# Fitting a minibinder to a Nocardioides single-stranded DNA-binding protein

The binder covers a surface of β-strands and adjoining loops, where aromatic and aliphatic side chains lie among charged ones. This surface belongs to a single-stranded DNA-binding protein from Nocardioides, and the starting design is a 92-residue minibinder that meets it with three helices.

Target sequence: MKTGKEPDKTEDTTVVVNEVRLQGRLSRDPESRTLPSGDEMWTFLLVVPRPPGGRSRQSVDAIDCVVWGGRVRASVAGWAADDVVEVSGPLRKRFFQGGSGAASRVEVEVTAGRMVKRAAARREASA

Starting binder: MSERILREFERFLEEYSEAFYYYINEIIEKKGLEEALRATREFMEFLFEIYKKKYPELYKKMVPYFDEYLEAARKAVRAVFKAMERYEREAR

Folding the sequences together gives this model.
């Protein structure tokens, strides 16, 4: 930003910040579903450790993740339960019908990801 | 119709529940409710075609129930739309 003396003379420099980066363990194999368009959507649950000493006795958070496309989809297709991965992307609010009416949740729309640690003997032995 | 057959079909639909709502949220945001209701029919037809390929004998038993499942899905889509509208008002 060029000057603090005239902060609202120019339209703008609105910064959009919506990106998370998480590392965690997959609780199960990622799942895919083909859409009517022919595209694949992938979903997984990422188990992320909480820092010690927090307010809750819960030691992890299970974070819903979705992949719509792009190069990261090919990576996710090779992931499996107990792999440790790093993912990044924006948080998105998604709406659905729940038990007592419409509900929502926040999930990560994963646009980038990488393998951090492959689950040991099971994946390597079956390859 | 056996309750077991209906429950098996509903488990099949549940496998697509997350994909369905993700798809519907996108269509509501970009095109609105009427297109989402049309897309709901298209998605249900797509699911019945998958079911036909995987379980052709059970598919035949489920054909008479198409409209019932479509209408339930459309009711859910209308509820989702109302929730999204409320959320957008609060976020403005």
């Amino acid at each position: 930003m060029k000057t603090g003396k005239e902060p609202d003379k120019t339209e703008d420099t609105t910064v959009v910040v919506n990106e998370v980066r998480l590392q965690g363990r997959l609780s199960r194999d990622p799942e895919s579903r083909t859409l009517p368009s022919g595209d694949e959507m992938w979903t997984f649950l990422l188990v992320v450790p909480r820092p010690p000493g927090g307010r809750s006795r819960q030691s992890v958070d299970a974070i819903d993740c979705v992949v719509w496309g792009g190069r990261v989809r090919a990576s996710v297709a090779g992931w499996a339960a107990d792999d440790v991965v790093e993912v990044s992307g924006p948080l998105r609010k998604r709406f659905f019908q729940g038990g007592s009416g419409a509900a929502s949740r926040v999930e990560v729309e994963v646009t980038a990801g990488r393998m951090v640690k492959r689950a040991a003997a099971r994946r390597e032995a079956s390859a | 119709m056996s309750e077991r057959i209906l429950r098996e079909f509903e488990r099949f639909l549940e496998e697509y529940s997350e994909a369905f709502y993700y798809y519907i949220n996108e269509i509501i945001e970009k095109k609105g409710l009427e297109e989402a209701l049309r897309a709901t029919r298209e998605f249900m037809e797509f699911l019945f075609e998958i079911y036909k390929k995987k379980y052709p004998e059970l598919y035949k038993k489920m054909v008479p129930y198409f409209d019932e499942y479509l209408e339930a899905a459309r009711k859910a889509v209308r509820a989702v739309f109302k929730a999204m509208e409320r959320y957008e008002r609060e976020a403005r």

All structures here are computed, and every effect reflects how a predicted interface is rated, with nothing measured. Each design adds mutations to the parent sequence, meaning the best binder so far, and is compared with it. Residues belong to the binder unless identified as the target's.

## 1. A76H/A79E

What happens when two helix 3 alanines become larger and polar? A76 rests against target Q97, while A79 only grazes target Q97 and A102.

The design ranks about level with the parent sequence, which stays. H76 keeps the contact, E79 hydrogen-bonds to target Q97, and Y22 gains a hydrogen bond to target E107. These bonds may merely replace ones made with water.

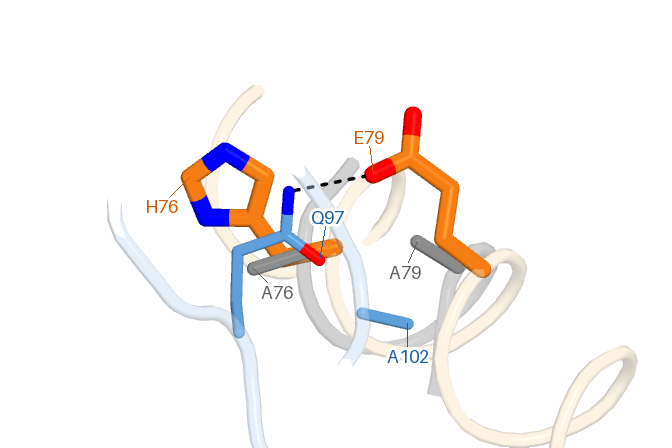
A76H and A79E beside target Q97 and A102, with old side chains gray, new ones orange and target residues blue. The close-ups each come from a single predicted structure, whose polar contacts are dashed; the text goes by what most predictions agree on, which may be fewer bonds.

## 2. E15L/F43L

How does leucine serve at two different sites? E15 in helix 1 makes a backbone hydrogen bond with target R33, and F43 in helix 2 lies against target loop residue P36.

The modelled interface deteriorates sharply. Both contacts survive, so they do not explain the drop, though leucine may cover proline less well than a flat ring does.

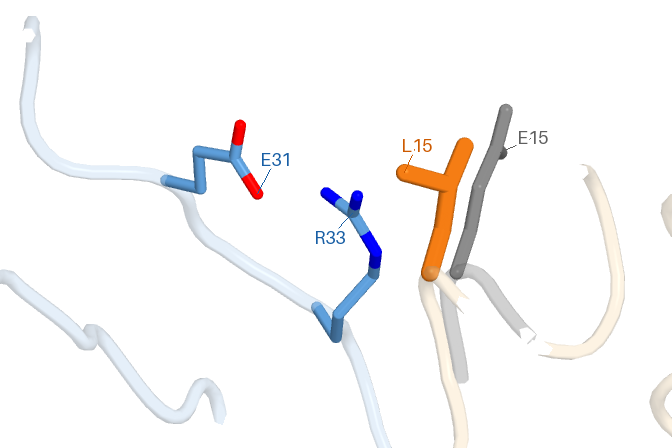
E15L with target E31 and R33.

## 3. E26D/F43L/V80I

What follows from resizing a side chain on each helix? E26 touches target W68, F43 meets target P36, and V80 sits against target F95 and F96.

This design is expected to be a weaker binder. D26 loses steady contact with the target, while L43 and I80 keep their partners. F43L, shared with the previous design, is a suspect but has not been isolated.

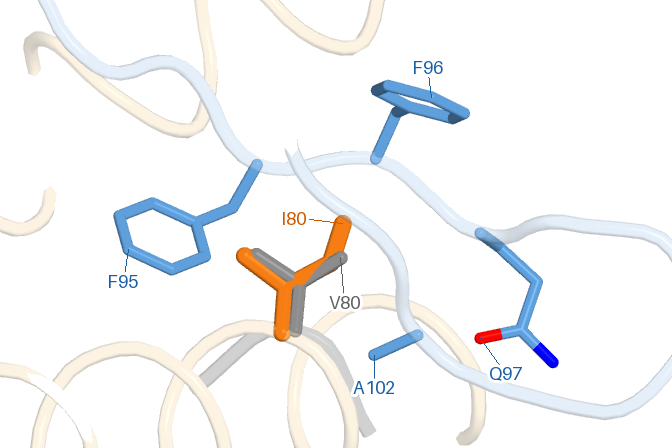
V80I near target F95 and F96.

## 4. E18L/A79M/M84K

What does redistributing charge do? E18 forms a salt bridge with target R105 and a backbone hydrogen bond with target R94. In helix 3, A79 skims target Q97 and A102, and M84 leans on target F95.

The combination is predicted to diminish binding greatly. L18 trades its polar bonds for contact with target M41 and T43, and A19 leaves target R33. M79 touches target Q97, and K84 stays on target F95. The lost bonds or the charge beside an aromatic ring could be responsible.

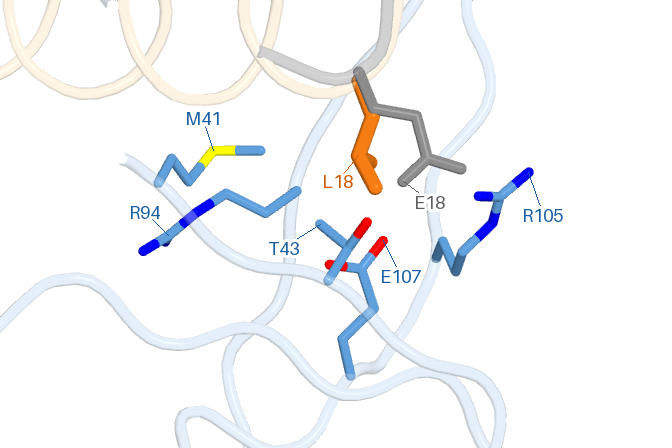
E18L among target M41, T43, R94 and R105.

## 5. Y22H

How does a smaller ring fare in helix 1? Y22 nestles among target M41, V66, W68 and R94.

The modelled interface improves, and Y22H enters the parent sequence. Histidine keeps those neighbors, adds target F96 and hydrogen-bonds to target E107. Its compact ring probably fits this partly polar site more comfortably than tyrosine does.

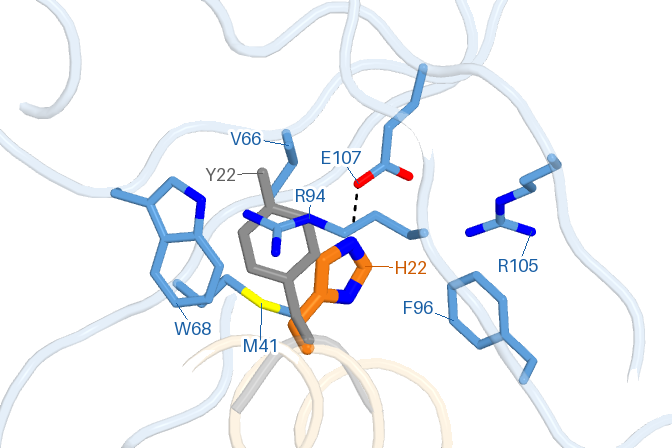
Y22H amid target M41, V66, W68, R94 and E107.

## 6. F43E

Can an acid replace the ring of F43, which lies against target P36?

The design is predicted to bind worse. E43 still reaches target P36, but a carboxylate is probably a poor substitute for an aromatic face against proline's nonpolar ring.

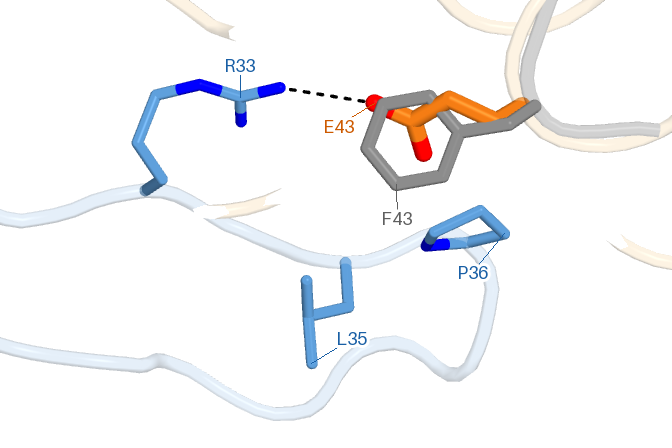
F43E beside target L35 and P36.

## 7. M84R/Y87R

What do two arginines do in helix 3? M84 and Y87 both contact target F95, and Y87 also touches target K93.

The pair ranks worse. Both arginines still meet target F95, but R87 brings positive charge close to target K93, and E15 loses a salt bridge it makes with target R33 in the parent sequence. Repulsion is plausible, though neither mutation is tested alone.

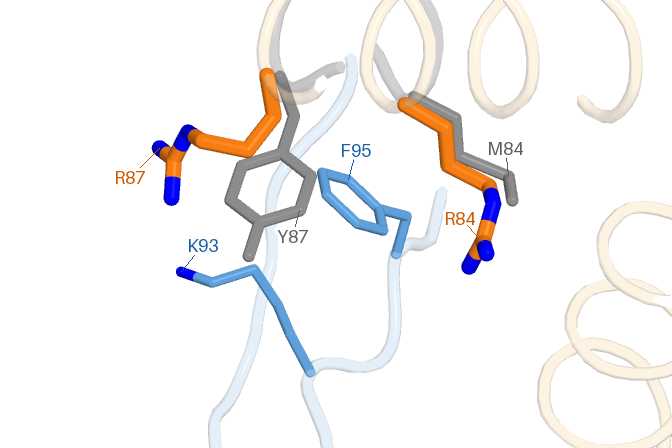
M84R and Y87R with target K93 and F95.

## 8. E26D

Does the length of this acid matter? In the current parent sequence, E26 forms a salt bridge with target R94.

Predicted binding is essentially unchanged. D26 has no lasting target contact, so the bridge seems dispensable. This also makes E26D a less likely cause of the decline in design 3.

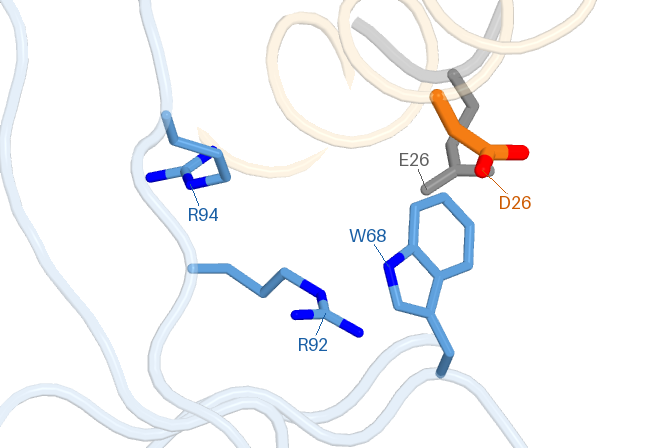
E26D near target W68, R92 and R94.

## 9. E18Q/Y21W/H22L

How does helix 1 respond to three mutations together? E18 pairs with target R105 but lies near the like-charged target E107. Y21 contacts target F96 and Q97, and H22 fills the site by target V66 and W68, hydrogen-bonding to target E107.

The ranking hardly moves, so none is kept. Q18 touches target T43, W21 retains tyrosine's partners, and L22 holds target M41, V66, W68 and R94 without the hydrogen bond. Relief of repulsion might offset the lost polar bonds.

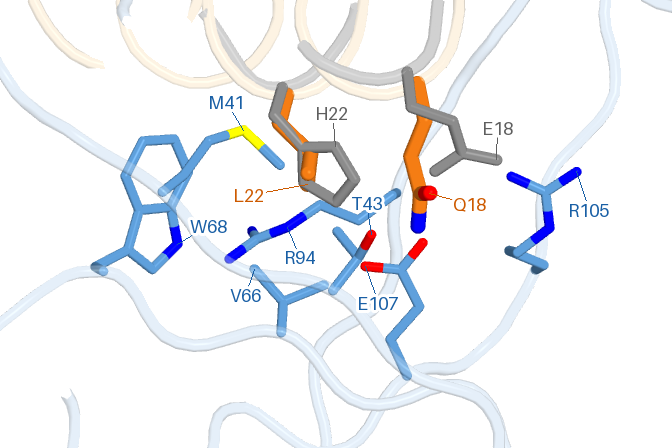
E18Q and H22L with target T43, V66, W68 and E107.

## 10. Y16W/Y21W

What if two helix 1 tyrosines become tryptophans? Y16 lies along target R33, and Y21 against target F96 and Q97.

The pair is predicted to boost binding and joins the parent sequence. Both tryptophans keep the same partners, although E18 loses its bridge to target R105 and F46 leaves target T34. Broader rings may cover these side chains more fully, but neither mutation can be credited alone.

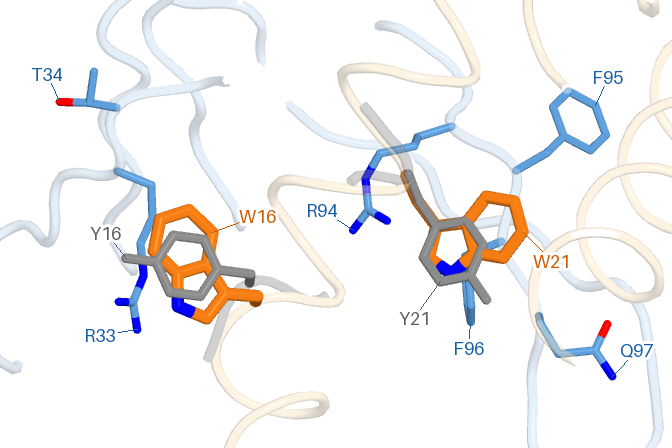
Y16W and Y21W with target R33, F96 and Q97.

## 11. F43Y

What difference does one hydroxyl make to F43, where it meets target P36?

The design is expected to be a weaker binder. Y43 keeps the contact and F46 regains target T34, so the contacts offer no explanation. The site may lack room or a bonding partner for the hydroxyl.

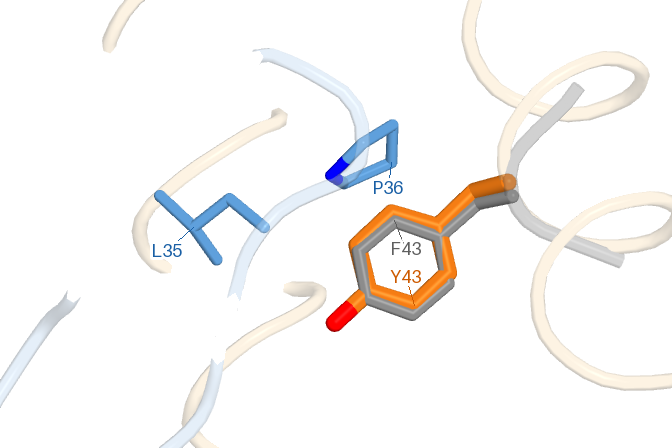
F43Y next to target L35 and P36.

## 12. E18Q/E26D/A72K

What comes of a less negative binder? E18 now touches target T43 and bridges to target R94, still close to target E107. Neither E26 nor A72 in helix 3 has a steady target partner.

The modelled interface holds level, and the parent sequence stands. Q18 keeps target T43, while D26 and K72 make no stable contact. Losing an attraction and a repulsion together may cancel out.

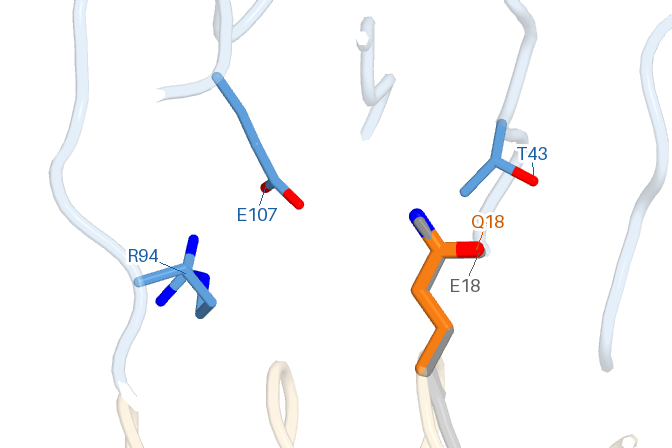
E18Q with target T43, R94 and E107.

## 13. E15K

Does reversing a charge matter at E15, which has a backbone hydrogen bond with target R33?

The design ranks much the same. K15 preserves the bond, as suits an interaction that seems to depend little on the side chain.

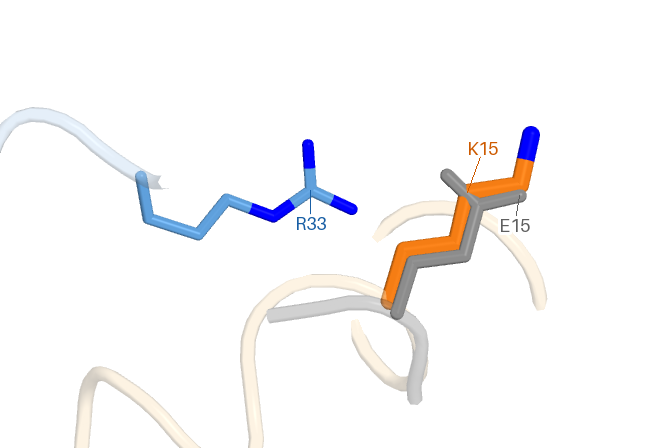
E15K beside target R33.

## 14. E18Q/H22V/F46H

What happens when histidine leaves one site and appears at another, alongside a new amide? E18 contacts target T43 and R94 near target E107. H22 sits among target M41, V66 and W68, hydrogen-bonding to target R94 and E107. F46 in helix 2 covers target L35 and P36.

The design is predicted to bind better and becomes the parent sequence. Q18 now hydrogen-bonds to target E107, and V22 fills histidine's site without polar bonds. H46 keeps phenylalanine's partners and adds a hydrogen bond to the backbone of target T34. The new bonds may outweigh the losses, which include A19 against target R33 and A83 against target F95, but individual shares are unknown.

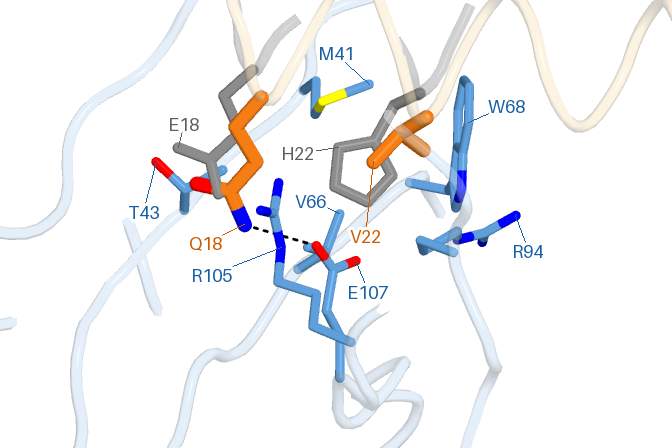
E18Q and H22V with target T43, V66, W68 and E107.

## 15. Y87D

How does a negative charge fare in place of Y87, which touches target K93 and F95?

Predicted binding stays about even. D87 bridges to target K93 and still meets target F95, as A83 does again. E26 pairs with target R94 but nears target E109. The new attractions perhaps just compensate for the missing ring and added repulsion.

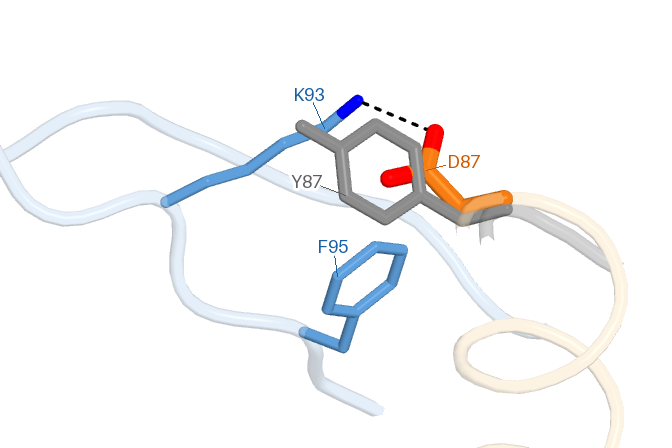
Y87D with target K93 and F95.

## 16. E15D/Q18N/V80D

What do three short polar residues do? E15 has its backbone bond with target R33, Q18 reaches target T43 and E107, and V80 lies against target F95 and F96.

The design ranks far worse. D15 keeps its bond, N18 switches to hydrogen-bonding with target R105, and D80 retains only target F95. A charge against the aromatic patch is a likely cost, though the shortened amide may contribute.

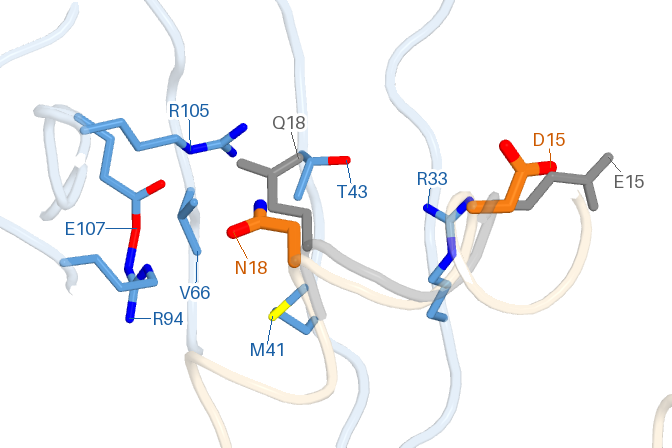
E15D and Q18N near target R33, T43, R105 and E107.

## 17. E26Q

What does neutralizing E26 do, now that it only brushes target W68?

The modelled interface is about as good as before. Q26 settles against target W68, but this contact apparently adds little.

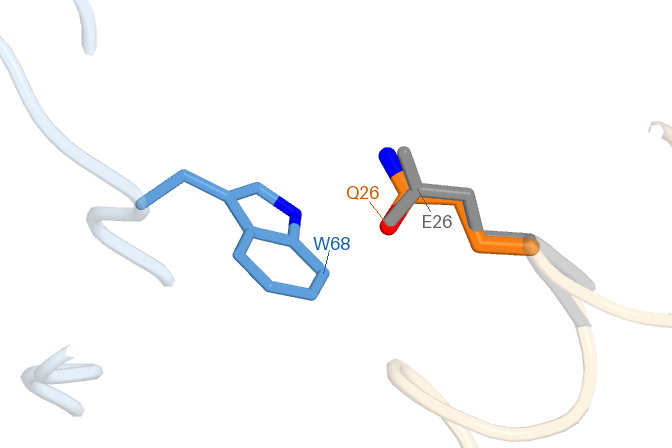
E26Q beside target W68.

## 18. H46I/M84F/Y87M

How do three nonpolar replacements fare? H46 bonds to the backbone of target T34 and covers target L35 and P36. M84 and Y87 flank target F95, with Y87 also on target K93.

The design is expected to be a much weaker binder. I46 retains only target P36, and F43 also loses target L35. F84 and M87 hold target F95, joined by A83, but target K93 is released. A looser grip on the target loop may explain part of the drop.

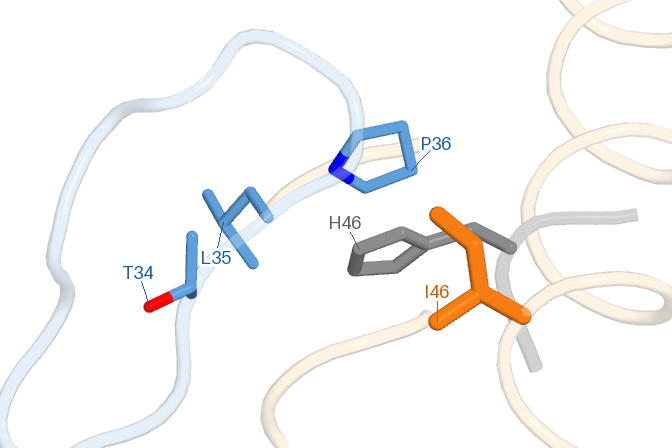
H46I with target T34, L35 and P36.

## 19. A83S/E88K

What do a hydroxyl and a charge reversal change in helix 3? A83 lightly touches target F95 and A102, while E88 has no regular target partner.

The ranking is virtually unchanged, and the parent sequence stays. S83 makes the same faint contacts and K88 gains none, suggesting that both positions are peripheral.

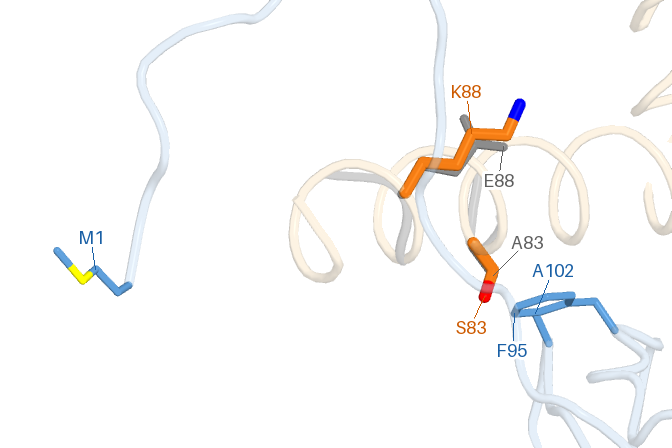
A83S and E88K, with target F95 and A102.

## What the predictions favor

Design 14 is the best overall, carrying Y16W/E18Q/Y21W/Y22V/F46H relative to the start. It ranks far better than the starting binder, and its interface is predicted with confidence.

Final binder: MSERILREFERFLEEWSQAFWVYINEIIEKKGLEEALRATREFMEHLFEIYKKKYPELYKKMVPYFDEYLEAARKAVRAVFKAMERYEREAR

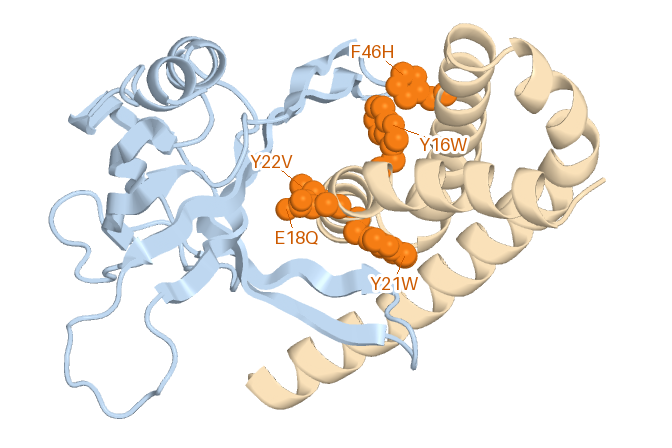
The final complex, with the target pale blue, the binder pale orange and side chains that differ from the start as orange spheres.

On helix 1, the predictions favor tryptophans at 16 and 21, taken as a pair, against target R33 and target F96 and Q97. Position 22 suits something smaller than tyrosine beside target M41, V66 and W68. The best combination uses valine there, with Q18 bonding to target E107. N25, never varied, bonds to the backbone of target F95.

At the target's L35–P36 loop, the models prefer phenylalanine at 43: glutamate, tyrosine and both leucine-containing designs rank worse. Histidine at 46 supplies a ring and a bond to the backbone of target T34.

Around target F95, the predictions favor keeping V80, M84 and Y87, although aspartate is tolerated at 87. Charge at 80 or 84 and arginine facing target K93 appear only in designs that rank worse, always with other mutations, and are best avoided. Positions 26, 83 and 88 look permissive, and extra polar contacts alone do not assure better predicted binding.